# A nanobody against a putative glutathione S-transferase from Leptospiraceae

The starting design is a nanobody that rests its three CDRs against the helices and a short loop of a putative glutathione S-transferase from Leptospiraceae. All structures and effects on binding described here are computed, not measured.

Target: MIRLYQYDSCPYCYRVRQSISALGLVEGKDYELVEARNGTAGREEVIRLGGISQVPFLVDGGVKMYESLDIIDYLEKKFS

Starting nanobody, numbered sequentially along the chain: QVQLQESGGGLVQAGGSLRLSCVASGRISDDVIMVWFRQAPGKERKFVAAIIGSATFYAESVKGRFTISRDNAKNTVHLQMNSLKPEDTAVYYCHSLTYSLRDSYWGKGTQVTVSS

This is the structural model for those sequences.
Amino acid sequence: MIRLYQYDSCPYCYRVRQSISALGLVEGKDYELVEARNGTAGREEVIRLGGISQVPFLVDGGVKMYESLDIIDYLEKKFS
Amino acid sequence: QVQLQESGGGLVQAGGSLRLSCVASGRISDDVIMVWFRQAPGKERKFVAAIIGSATFYAESVKGRFTISRDNAKNTVHLQMNSLKPEDTAVYYCHSLTYSLRDSYWGKGTQVTVSS
Repeated sequence: MIRLYQYDSCPYCYRVRQSISALGLVEGKDYELVEARNGTAGREEVIRLGGISQVPFLVDGGVKMYESLDIIDYLEKKFS
Repeated sequence: QVQLQESGGGLVQAGGSLRLSCVASGRISDDVIMVWFRQAPGKERKFVAAIIGSATFYAESVKGRFTISRDNAKNTVHLQMNSLKPEDTAVYYCHSLTYSLRDSYWGKGTQVTVSS
């Protein structure tokens, strides 16, 4: 299960969600969204797992990455 | 290769308005995110507003006062800034991120100074 740490009003997160939709991925089956606005438990997890306070952030098993471009590239390679 | 050029900055009294423009040298497609950032002296660059396709995004501090828009025919993004406050004083930067080309670009910035 892929986890995407993000929040609704983040423009870079929005772009990743568009890519998820275009790939036909299903929430709860392929991925889950984790709320990670500043001050949330999800943001604290991003810092703990990746080392910096930045979203979007992807976790897929042992794979962890920042940067919307890299995340989109990863998803496209995995699911297309 | 995309080049970005900001214009429209200047000195304005509090409560006034300015309209910033960012002209791109290449076509701005729907998969390009166009972002305005600002940097006050001694501070980090802060997100102001973004547009991708028809979707718009704003920092809480500017919501309701600033409006981002794009004119694809002119490859231009605008930031309409109303009800300006001294706290809005900063260099405003235009930034583009083109997902299909995996490239990003920054403009050189335009100074906005809001006097009380």

The nanobody's Ile33, Phe47, Ala50, Ile52, Ala55 and Phe57 cover the target's stretch from Ser9 to Arg15. In CDR3, Leu97 and Tyr99 meet the target's Leu69, and Arg102 pairs with its Asp70. This design is the current lead until a mutant improves on it.

## 1. Asp31→Arg/Tyr99→His

This pair is predicted to be severely damaging. No reliable pose emerges. Arg31 puts a positive charge where Asp31 grazed the target's Arg15, while His99 replaces a ring that lay against its Arg15, Leu69 and Ile72 and hydrogen-bonded to Ser68. Either edit could be responsible.

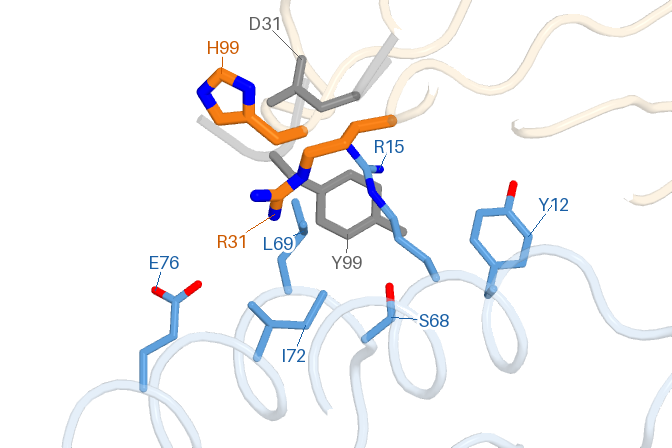
Tyr99→His and Asp31→Arg near the target's Arg15, Ser68, Leu69 and Ile72, with old side chains gray, new ones orange and target residues blue. Throughout, dashed lines are the polar contacts of just the one model drawn; the text goes by what most predictions agree on, which may be fewer bonds.

## 2. Phe57→Gly/Arg102→His

The prediction is severe damage, with no dependable placement. Glycine removes the ring covering the target's Ser9, Cys10, Pro11 and Tyr14. Histidine, short and mostly neutral, is unlikely to keep the salt bridge to the target's Asp70.

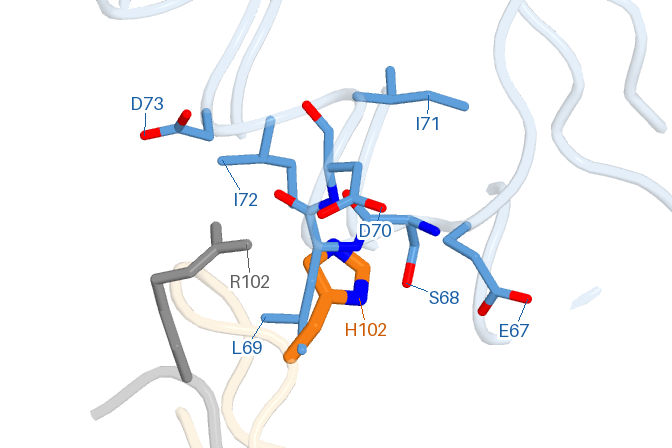
Arg102→His, overlaid on the earlier pose, near the target's Leu69, Asp70 and Asp73.

## 3. Ala55→Ile/Arg102→Tyr

These edits are predicted to be highly damaging, leaving the pose uncertain. Isoleucine adds bulk where Ala55 touched the target's Tyr14, and tyrosine removes the charge facing its Asp70 and Asp73. Their effects cannot be separated.

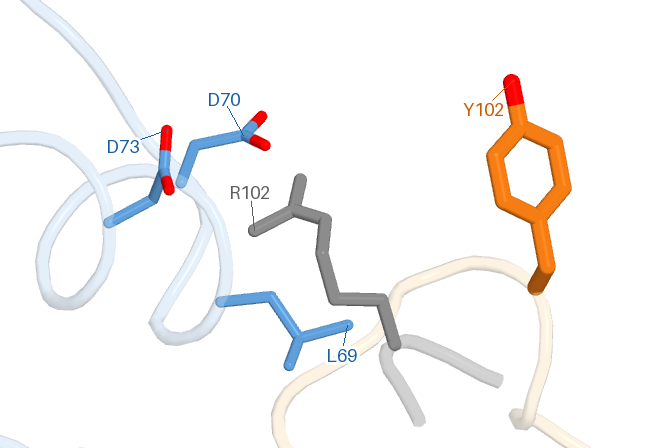
Arg102→Tyr, overlaid on the earlier pose, beside the target's Leu69, Asp70 and Asp73.

## 4. Phe57→Trp

Alone, this edit is predicted to be very damaging. The nanobody no longer docks convincingly, so the indole may be too large for the spot phenylalanine filled beside the target's Pro11 and Tyr14.

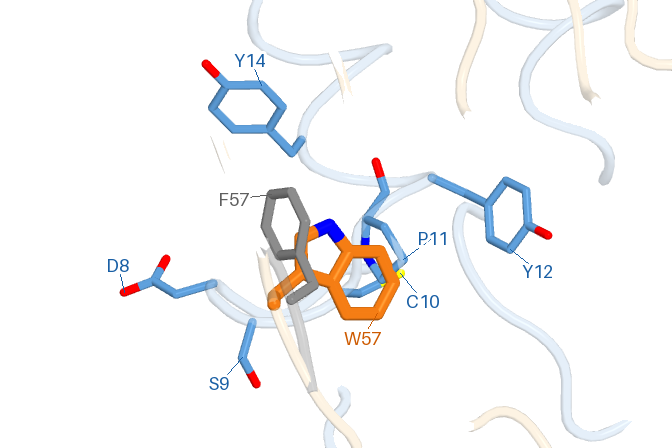
Phe57→Trp, overlaid on the earlier pose, against the target's Asp8 to Tyr12 and Tyr14.

## 5. Ile52→Thr/Leu97→Phe

Heavy damage is predicted, and the pose is unresolved. Threonine offers less nonpolar surface to the target's Tyr14 and Arg15, while phenylalanine may crowd the place Leu97 held against its Tyr12 and Leu69.

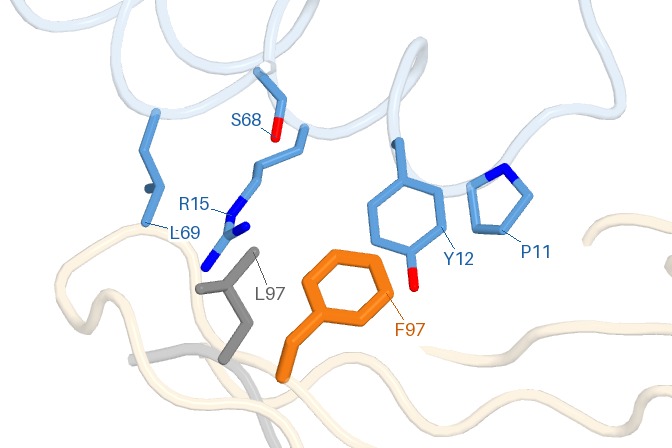
Leu97→Phe near the target's Pro11, Tyr12, Arg15 and Leu69.

## 6. Asp31→Gln

This mutant is predicted to be severely damaging. It has no trustworthy pose, although Asp31 only brushed the target's Arg15. Lost charge attraction might matter, but so slight a contact hardly explains the result.

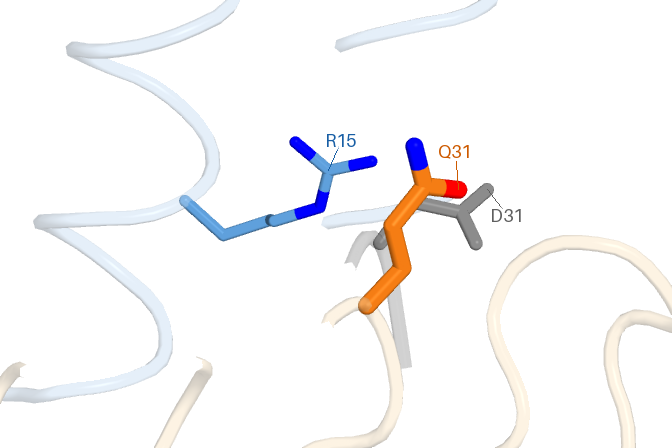
Asp31→Gln beside the target's Arg15.

## 7. Ile52→Leu/Tyr99→Phe

The combination is predicted to be damaging. Leu52 keeps the contacts with the target's Tyr14 and Arg15. Phe99 still meets the target's Arg15 and Leu69 but loses Ile72 and the hydrogen bond to Ser68, suggesting that the hydroxyl is useful.

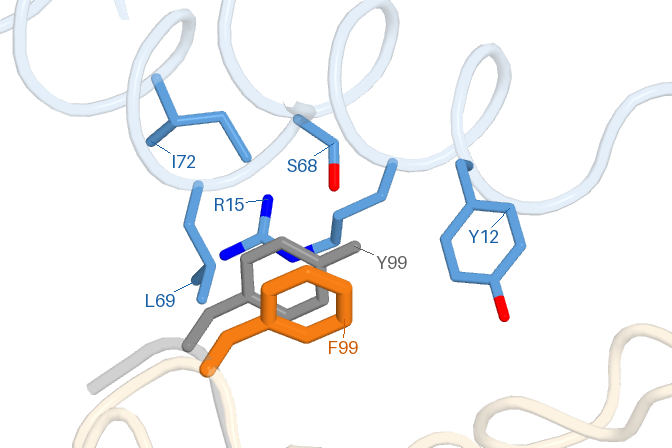
Tyr99→Phe among the target's Arg15, Ser68, Leu69 and Ile72.

## 8. Ile52→His/Tyr99→Leu

Here the edits are predicted to be damaging. The nanobody shifts: His52 hydrogen-bonds to the target's Tyr14 but leaves Arg15, and Leu99 trades all of tyrosine's partners for the target's Gln18. The new hydrogen bond apparently does not cover the losses.

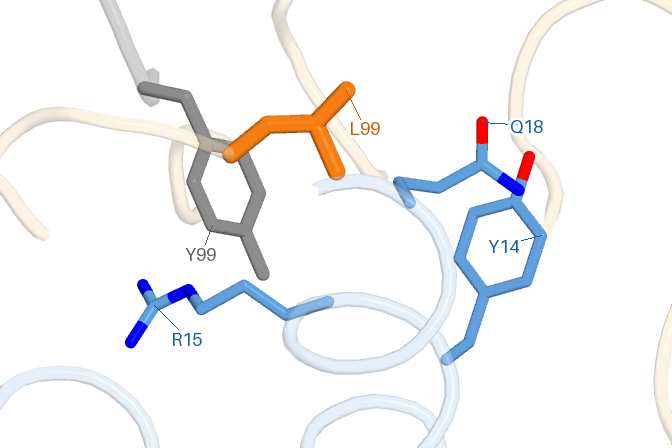
Tyr99→Leu, with the old binder overlaid on the new pose, near the target's Tyr14, Arg15 and Gln18.

## 9. Ala50→Phe/Leu101→Lys

This pair is predicted to be advantageous. Ala50 reached only the target's Pro11, whereas Phe50 spreads across Ser9, Cys10, Pro11 and Tyr14. The pose shifts, moving the nanobody's Ile33 from the target's Pro11 and Tyr12 to Tyr14 and Arg15, and Asp31 gains a backbone hydrogen bond to the target's Gln18.

Position 101 makes no lasting contact before or after, so the new ring is the likelier cause, though this mutant cannot prove it. Both edits pass into the current lead.

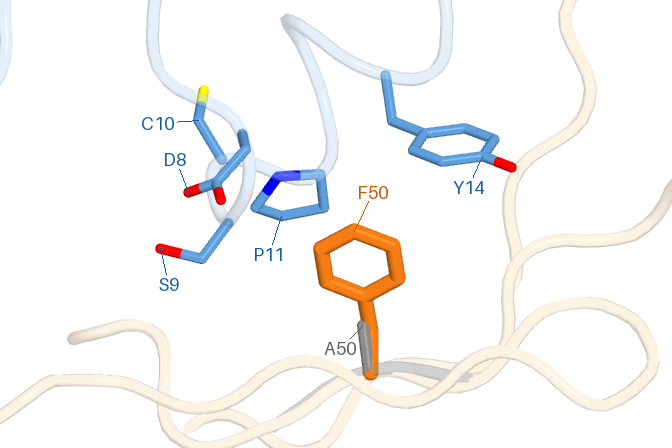
Ala50→Phe, with the old binder overlaid on the new pose, against the target's Asp8 to Pro11 and Tyr14.

## 10. Tyr58→Ile

The substitution is predicted to be damaging. Tyr58 only skimmed the target's Ser9, Ile58 has no stable partner, and the nanobody's Ile33 leaves the target's Gln18. These small differences offer no clear explanation.

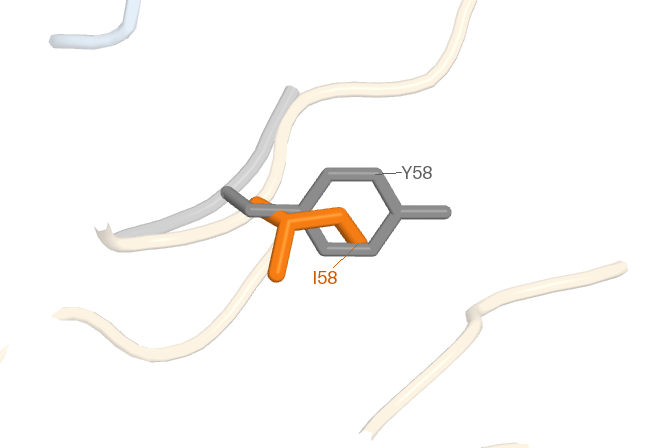
Tyr58→Ile, with no target residue close enough to draw.

## 11. Thr98→Ser

Removing this methyl group is predicted to be advantageous. A backbone hydrogen bond to the target's Arg15 fades to a glancing contact and Ile33 leaves the target's Gln18, but neighboring Tyr99 gains the target's Ile72. The smaller residue may let CDR3 settle more comfortably. Ser98 joins the current lead.

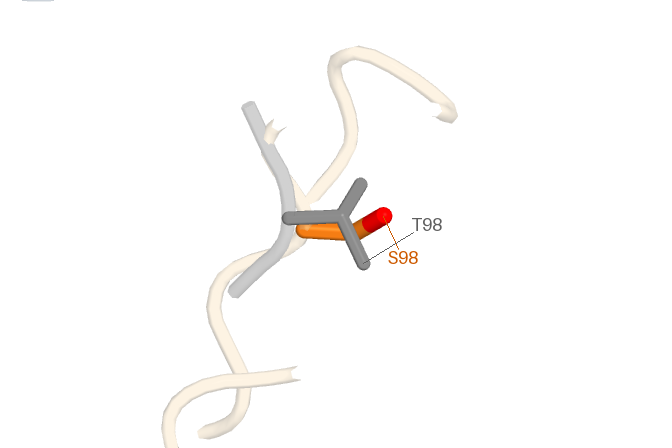
Thr98→Ser, with no target residue within drawing range.

## 12. Ile52→Leu/Asp103→Tyr

Together these are predicted to be damaging. Leu52 adds the target's Gln18 to its Tyr14 contact, and Tyr103 and Ser104 hydrogen-bond to the target's Arg15, the former through its backbone. However, the nanobody's Phe47, Tyr99 and Arg102 lose the target's Ser9, Ile72 and Leu69, respectively. That packing may be worth more than the new bonds.

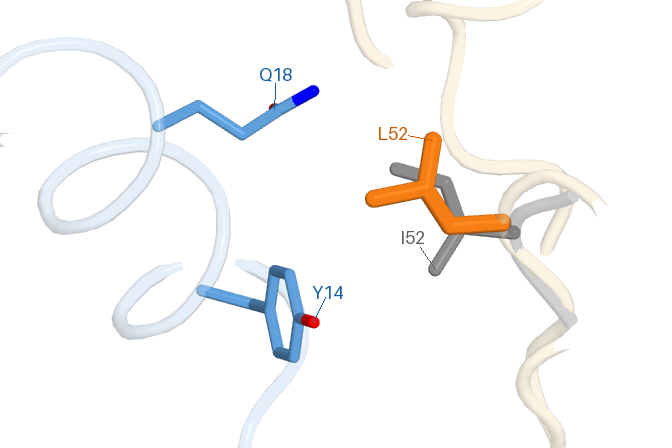
Ile52→Leu beside the target's Tyr14 and Gln18.

## 13. Phe50→Ala

The reversion is predicted to be damaging. Ala50 again touches only the target's Pro11, and the pose shifts, costing Asp31 its bond to the target's Gln18 and Ile33 its hold on the target's Tyr14 and Arg15. Since Lys101 and Ser98 stay in place, this isolates the ring's contribution.

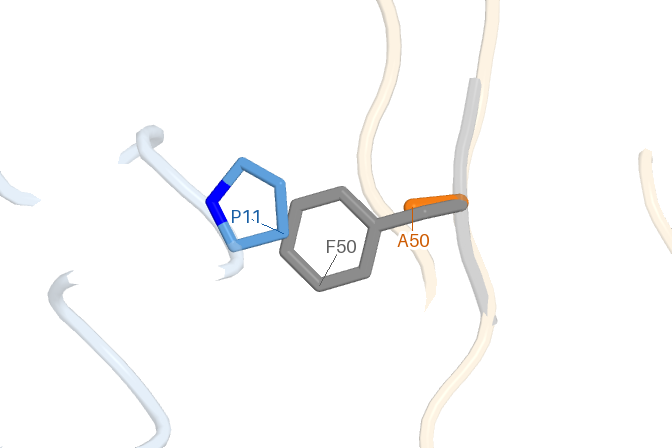
Phe50→Ala, with the old binder overlaid on the new pose, next to the target's Pro11.

## 14. Phe50→Tyr/Arg102→Lys

These conservative edits are predicted to be damaging. Tyr50 keeps the ring's contacts and hydrogen-bonds to the backbone of the target's Asp8, but Phe47 and Phe57 both lose the target's Ser9. Lys102 retains the salt bridges that arginine now makes with the target's Asp73 and Glu76, yet loses Ile72. Either packing loss could matter.

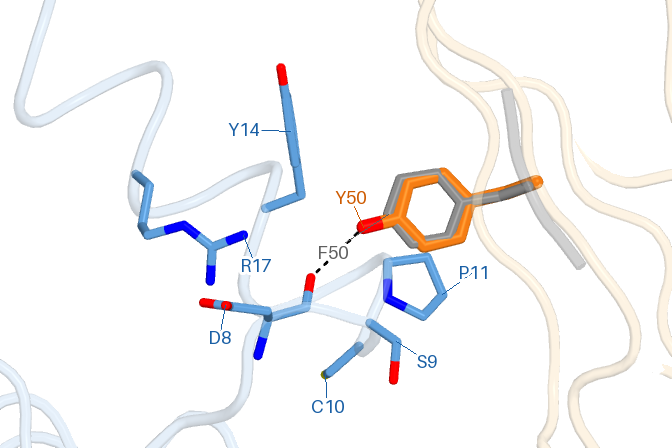
Phe50→Tyr against the target's Asp8 to Pro11, Tyr14 and Arg17.

## 15. Ser98→Tyr

This edit is predicted to be strongly damaging. The backbone hydrogen bond to the target's Arg15 returns, but the flanking Leu97 and Tyr99 lose the target's Arg15 and Ile72, respectively. A bulky residue here probably displaces its neighbors.

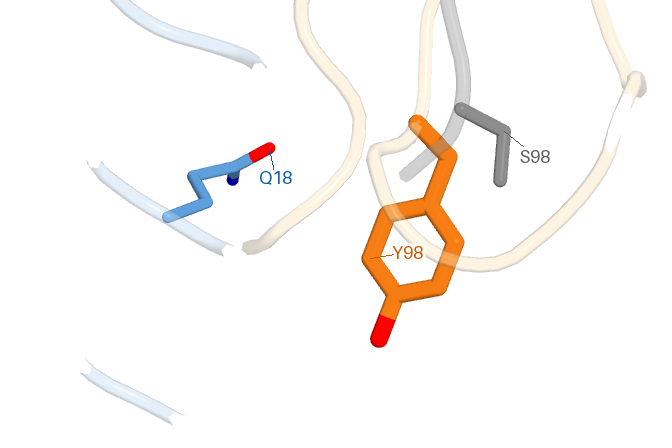
Ser98→Tyr near the target's Gln18.

## 16. Phe50→Tyr/Tyr99→Gln

The predicted damage is large. Tyr50 again reaches the backbone of the target's Asp8. In the current lead, Tyr99 lies against the target's Arg15, Gln18, Ser19, Ala22 and Ile72 and hydrogen-bonds to Glu76; Gln99 keeps only Gln18. Losing this ring probably accounts for much of the drop, though Tyr50 may contribute.

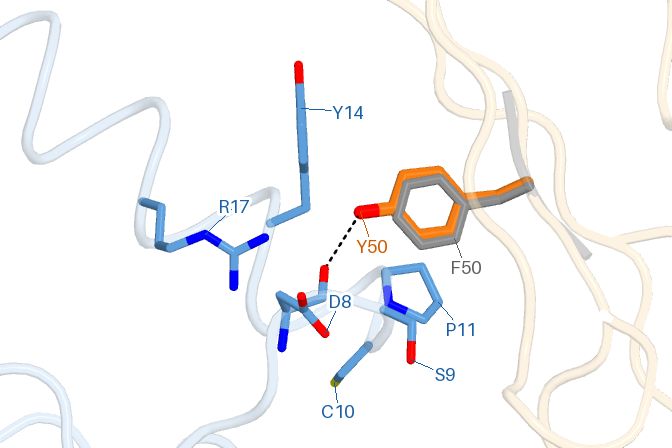
Phe50→Tyr beside the target's Asp8 to Pro11, Tyr14 and Arg17.

## 17. Ser98→Asn

Asparagine is predicted to be damaging. Only serine's faint contact with the target's Arg15 disappears, which explains little. Still, threonine, tyrosine and asparagine all trail serine, consistent with a preference for a small residue.

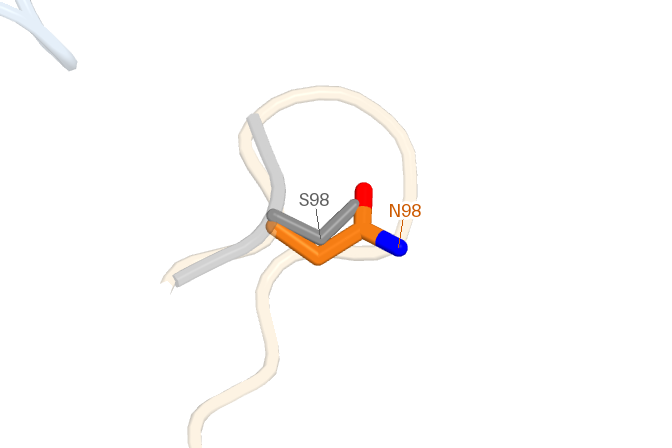
Ser98→Asn, with no target residue near enough to show.

## What this target wants

The best design carries Ala50→Phe/Thr98→Ser/Leu101→Lys. It has a confidently modelled interface and is predicted to bind far better than the start.

Final nanobody: QVQLQESGGGLVQAGGSLRLSCVASGRISDDVIMVWFRQAPGKERKFVAFIIGSATFYAESVKGRFTISRDNAKNTVHLQMNSLKPEDTAVYYCHSLSYSKRDSYWGKGTQVTVSS

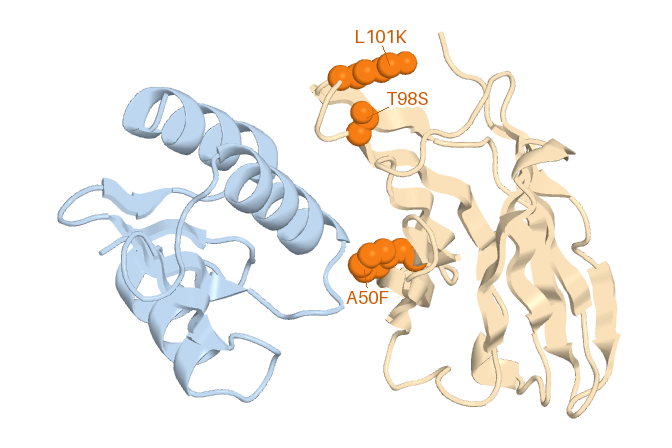
The final complex, with the target pale blue, the binder pale orange and side chains that differ from the start as orange spheres.

The predictions favor nonpolar cover over the target's Ser9 to Arg15. The nanobody's Phe50 has the clearest support, surrounded by Phe47, Phe57, Ile33, Val35 and Ile52. Its Phe37 and Leu97 lie against the target's Tyr12, to which His95 hydrogen-bonds.

On the target's helices, the modelled interface relies on Tyr99 for a broad ring and a hydroxyl that reaches the target's Glu76. Arg102 supplies both a charge for the target's Asp73 and Glu76 and packing against its Leu69 and Ile72. Replacements at 99 and 102 always fared worse, though always alongside another edit. Position 98 does best with a small serine, while Lys101 has no demonstrated role.

The predictions argue against larger residues at 98, alanine at 50 and isoleucine at 58, and, in the starting pose, against tryptophan at 57 or glutamine at 31. They also discourage gaining a hydrogen bond at the expense of established packing.